# Minibinder design against an Anaeromyxobacter SEC-C motif domain protein

The target is a SEC-C motif domain protein from an unclassified Anaeromyxobacter.

Target sequence: MSTPSKPSLDALLASFHAARKLPERIKIAMALVRTGARDDRILAALVRVFGELPVGGSALLATYGDVRAIPDLVRALESDDLLAKADCAICAAEQLSAIAHAIERLGGTLTDGQRARLDRIDREAARLWQPGPDAFPPETSARRPARREPRPGRNVPCPCGSGKKYKRCCALDADAAGQLH

Starting binder, the initial baseline: MYFERQKRKYEALVKKFENGDFKNEDDLYMLLSLAIRFNDEEGRKVIEKYFDENKEKTDSEEIQYLLELFRALR

All structures and effects on binding described here are computed predictions, not measurements.

Variant 1. With L13H and E62D, binding is expected to be weaker than the baseline's. In the binder's first helix, L13 packs against target W129, a ring that the more polar histidine only grazes. In the fourth helix, E62 brushes target L53 and Q95, while the shorter aspartate keeps no steady contact. The binder shifts and its E68 gains a salt bridge to target K27, which apparently does not make up for the lost packing.

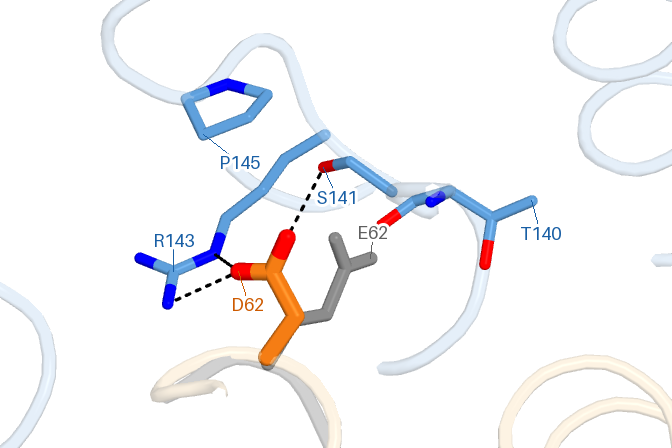
E62D (old side chain gray, new one orange) with target T140, S141, R143 and P145 (blue), the old binder laid onto the new pose. These views use one predicted model apiece and draw its polar contacts as dashes; the text counts only contacts that most of the models share.

Variant 2. The pair L66Y and E68N is predicted to underperform the baseline. Both sit in the binder's fourth helix, where L66 packs against target V55 and E68 lightly touches target K27 and M30. The variant cannot be placed on the target with confidence, so its new contacts are unknown. Tyrosine may be too bulky beside the valine, and asparagine gives up a negative charge near the lysine.

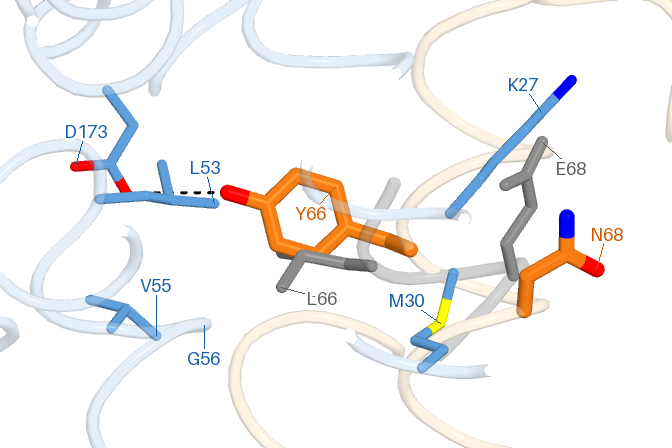
L66Y and E68N with target K27, M30, L53, V55, G56 and D173.

Variant 3. One would expect the binder with L66K and L73M to bind more weakly than the baseline. Lysine brings a charge to the nonpolar contact with target V55. Methionine replaces a leucine, just past the binder's last helix, that rests on target T63. No reliable pose emerges. The charge is the easier suspect on chemical grounds, but the two effects cannot be separated.

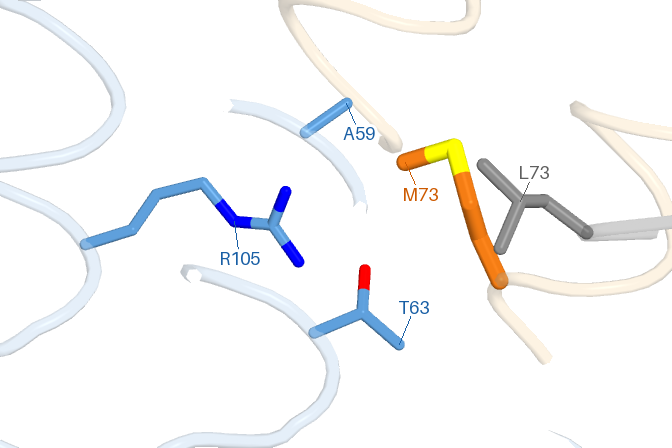
L73M with target A59, T63 and R105.

Variant 4. For the binder carrying M30G and L34I, predicted association is strongly disfavored relative to the baseline. In the binder's second helix, M30 lies against target E94 and W129, while L34 only skims E94. The variant has no dependable placement. Glycine removes the whole packing side chain and tends to destabilize helices, and the β-branched isoleucine could weaken this helix further.

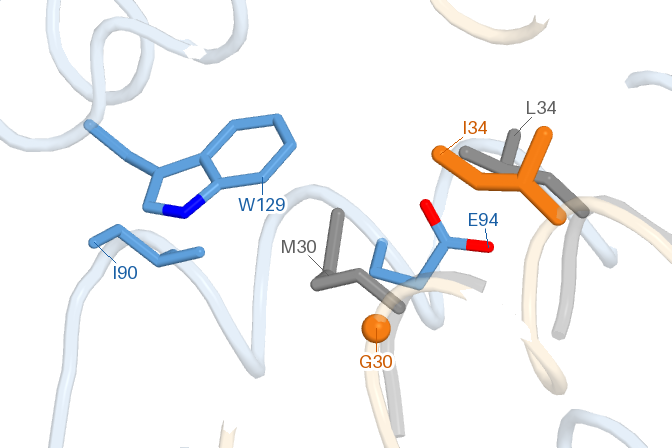
M30G and L34I with target I90, E94 and W129, the variant laid onto the earlier design's pose.

Variant 5. Y2T with S60Y comes out as a large loss for predicted binding. Near the start of the binder's first helix, Y2 hydrogen-bonds to target S97 and packs against S97, L118, D119 and D122. Binder S60 lies in a loop with no lasting target contact. The variant's pose is uncertain. Threonine keeps a hydroxyl but lacks the ring's reach and surface, which plausibly explains the loss, though a bulky tyrosine in the loop could also contribute.

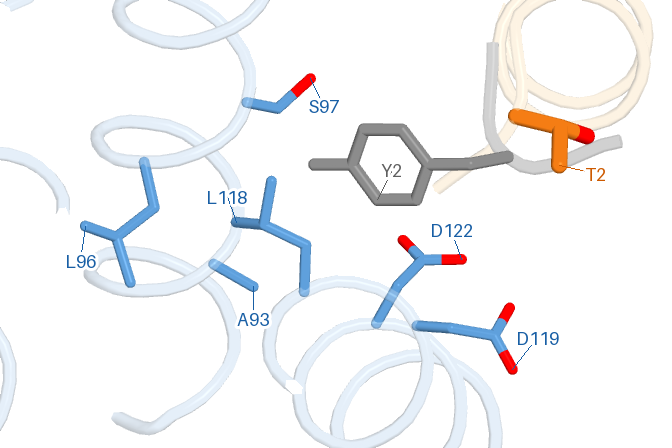
Y2T with target A93, L96, S97, L118, D119 and D122, the variant laid onto the earlier design's pose.

Variant 6. With Y29M and Y65E, binding is expected to be much weaker than the baseline's. Y29, in the binder's second helix, makes only glancing contacts with target V55, E94, Q95 and C160. Y65, in the fourth, covers a hydrophobic patch formed by target L22, P23 and I26. No trustworthy pose is found. Glutamate would be a poor partner for that patch, since burying its charge means shedding water with nothing to pair with. The methionine's share of the loss is unknown.

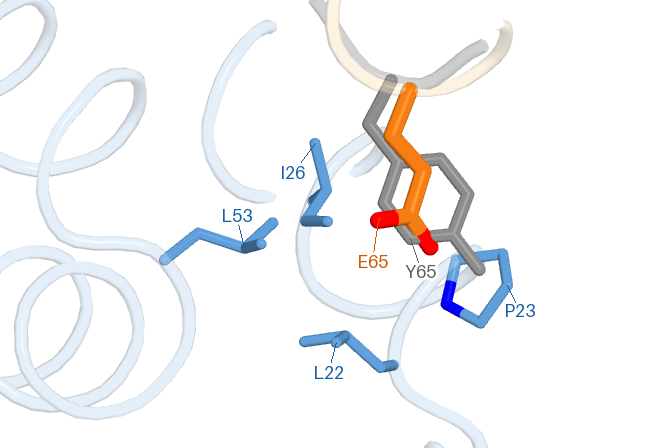
Y65E with target L22, P23, I26 and L53, the variant laid onto the earlier design's pose.

Variant 7. The pair D59E and L66M is predicted to roughly match the baseline. Binder position 59 is in a loop and has no steady target contact with either acid. M66 touches target V55 more lightly than leucine does, the pose shifts, and binder K16 picks up a salt bridge to target D134. A flexible nonpolar side chain seems tolerable at position 66, but neither mutation is carried forward.

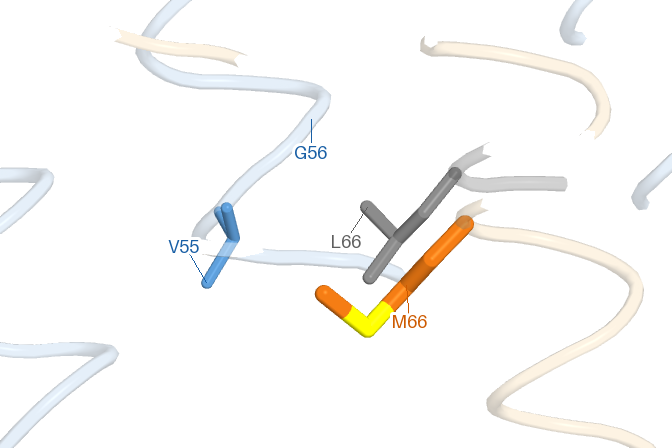
L66M with target V55 and G56.

Variant 8. One would expect the binder with Y29E and L66N to bind more weakly than the baseline. It adopts a different pose, in which neither new residue holds a target contact. Both the light touches of binder Y29 and the packing of L66 on target V55 are gone. Tyrosine, lysine and asparagine at position 66 all appear in poorer variants while methionine does not, suggesting a preference for a medium-sized nonpolar residue, although each comes with a second mutation.

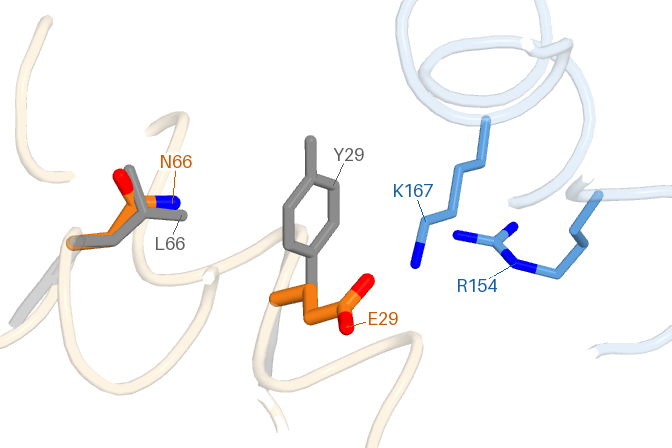
Y29E and L66N with target R154 and K167, the old binder laid onto the new pose.

Variant 9. For the binder carrying E62T and A72G, predicted association is strongly favored over the baseline. Both mutations are in the binder's fourth helix. T62 keeps the glutamate's light contact with target L53 and drops the one with Q95. A72 packs on target M30, whereas G72 instead makes a backbone hydrogen bond to target R34. The pose shifts, adding packing of binder F3 on target R115, binder L66 on target L53 and binder E68 on target K27. Removing a charge beside a leucine and trimming the helix end may let the binder settle more closely, but neither mutation can be credited alone. This variant becomes the baseline.

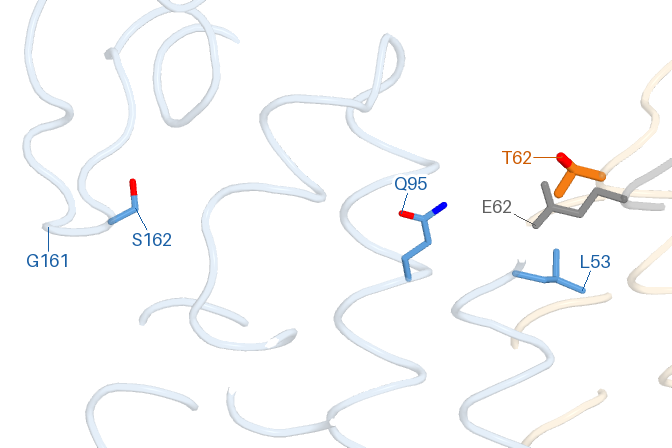
E62T with target L53, Q95, G161 and S162.

Variant 10. K16V with G72A comes out as a loss for predicted binding against the new baseline. In the binder's first helix, K16 grazes target W129, and valine grazes P131 instead. The restored A72 packs on target M30 again and keeps the backbone hydrogen bond to target R34, so that bond does not require glycine. As the pose shifts, binder K9, L13 and S33 gain packing on target W129, P131 and E94, respectively. However, binder Y2 and Q6 lose their hydrogen bonds to target S97, and binder K9 loses its salt bridge to target E94. These polar contacts may matter more than the added packing.

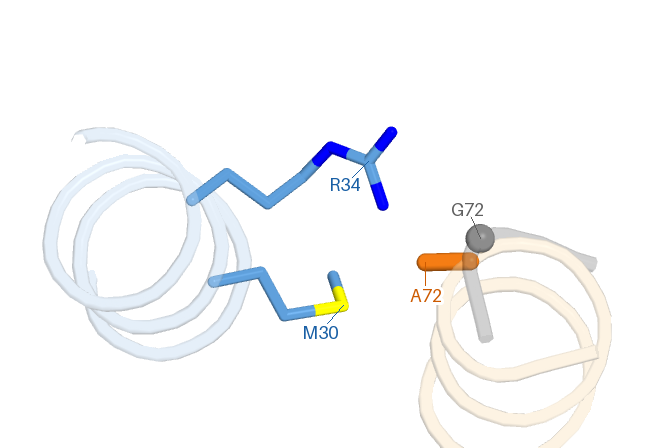
G72A with target M30 and R34, the old binder laid onto the new pose.

Variant 11. With D27E and I36L, binding is expected to be stronger than the baseline's. Both are in the binder's second helix. D27 hydrogen-bonds to and packs on target W129, which E27 scarcely reaches. I36 only brushes target V55 and A59, whereas L36 packs against A59. Elsewhere, binder K9 gains packing on target W129, binder E68 on target M30 and binder L73 on target A59. Leucine's shape may suit this nonpolar surface better, and both new residues favor helices more than those they replace, which could outweigh the lost hydrogen bond. The pair is carried forward into the baseline.

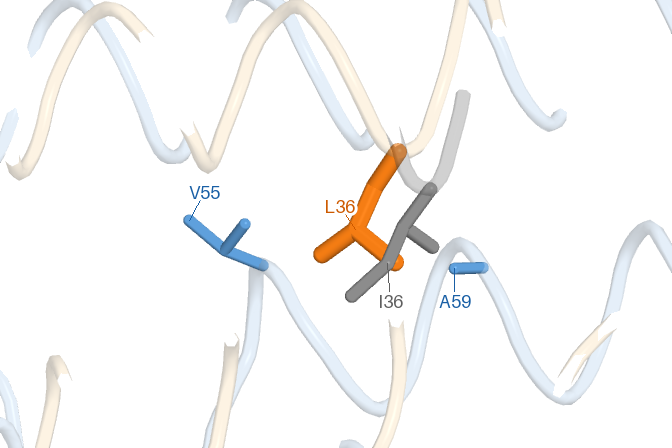
I36L with target V55 and A59.

Variant 12. The pair Q6K and K16M is predicted to perform about as well as the baseline. In the binder's first helix, Q6 hydrogen-bonds to target S97 and D122, while K6 forms salt bridges to target E94 and D122. M16 packs on target W129, where the lysine of this baseline has no steady contact. The pose shifts and binder E27 gains a hydrogen bond to W129, but binder K9 loses its salt bridge to D122. The new lysine seems partly to take over its neighbor's job, and the baseline stays as it is.

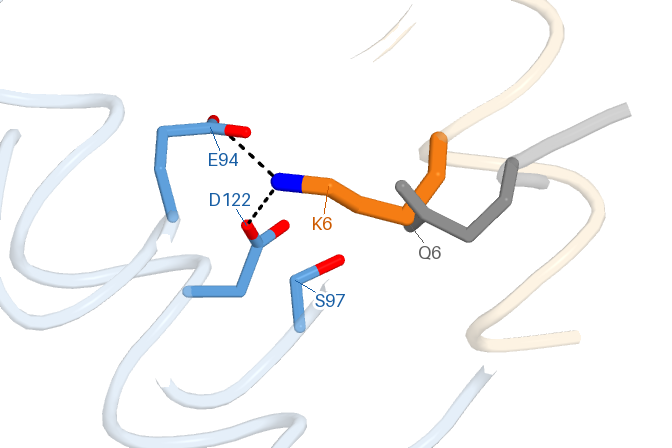
Q6K with target E94, S97 and D122.

Variant 13. One would expect the binder with R37L and L69K to bind far more weakly than the baseline. R37, in the binder's second helix, forms a salt bridge to target E94, hydrogen-bonds to the side chain and backbone of target S97, and packs on S97, A98 and H101. L69, in the fourth helix, nestles among target I26, M30, G56 and L60. The variant has no reliable pose. Leucine cannot make the arginine's polar bonds, and lysine brings a charge to a hydrophobic site, so either mutation could account for the loss.

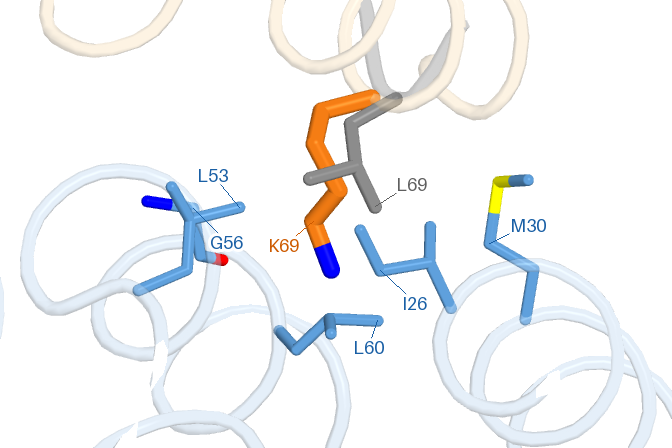
L69K with target I26, M30, L53, G56 and L60, the variant laid onto the earlier design's pose.

Variant 14. For the binder carrying L36A and L69N, predicted association is strongly disfavored relative to the baseline, and the complex cannot be modelled with confidence. Alanine is probably too short to keep binder L36's contact with target A59, and asparagine puts a polar amide into L69's hydrophobic site. Both polar replacements at position 69 accompany large losses, consistent with that leucine being an anchor, though neither is tested alone.

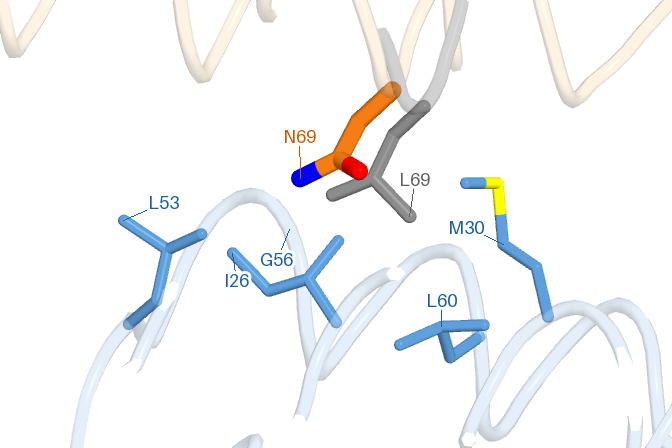
L69N with target I26, M30, L53, G56 and L60, the variant laid onto the earlier design's pose.

Variant 15. Q6K with F38Y comes out as roughly neutral for predicted binding. Binder K6 again replaces the glutamine's hydrogen bonds with salt bridges to target E94 and D122. F38, in the binder's second helix, packs on target H101, a contact tyrosine does not maintain. In the shifted pose, binder Y65 gains packing on target L53, while binder R5 loses its packing on target R123. Binder K9 loses both its salt bridge to D122 and its packing on target W129. That bridge disappears in both Q6K variants, suggesting that the two lysines compete for one acid. The baseline is unchanged.

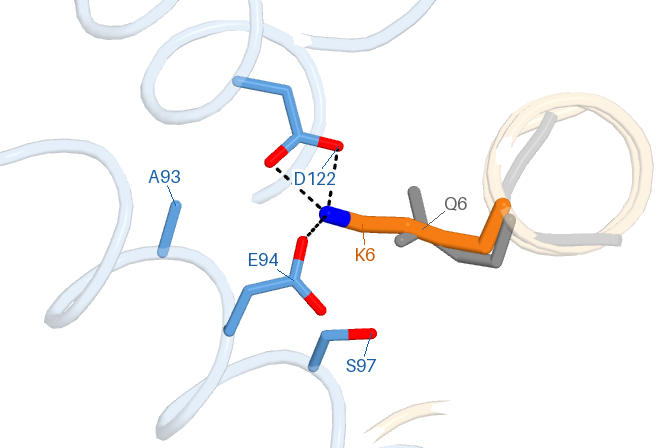
Q6K with target A93, E94, S97 and D122, the old binder laid onto the new pose.

The best design overall is variant 11, which carries D27E, I36L, E62T and A72G. It is predicted to bind far better than the starting binder, and its interface is modelled with confidence.

Final sequence: MYFERQKRKYEALVKKFENGDFKNEDELYMLLSLALRFNDEEGRKVIEKYFDENKEKTDSETIQYLLELFRGLR

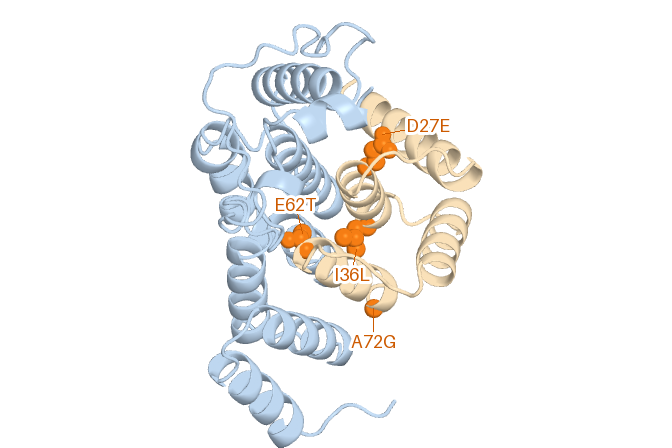
The whole final complex, with the target pale blue, the binder pale orange and the side chains that differ from the start as orange spheres.

The predictions favor a binder that covers two chemically different parts of this target. The first is the nonpolar surface of target L22, P23, I26, M30, L53, V55, G56, A59 and L60. It suits the binder's aromatic Y65 and leucines at positions 36, 66, 69 and 73, with methionine apparently tolerated at 66. Small, uncharged T62 and G72 are favored as a pair at its edges.

The second is the polar, largely acidic surface around target E94, S97, D119 and D122. It suits long basic side chains at binder positions 5, 9 and 37, and hydrogen-bonding ones at 6 and 33. Around these, binder Y2, F3, Y29 and F38 supply aromatic packing, and binder L13 and M30 cover target W129.

Since every variant changes two residues, the lessons for single positions are inferences. The predictions argue against charged or small polar residues at binder positions 65, 66 and 69, against shrinking binder Y2, M30 or L36, and against removing the charge of binder R37. An extra lysine at binder position 6 brings no clear predicted gain.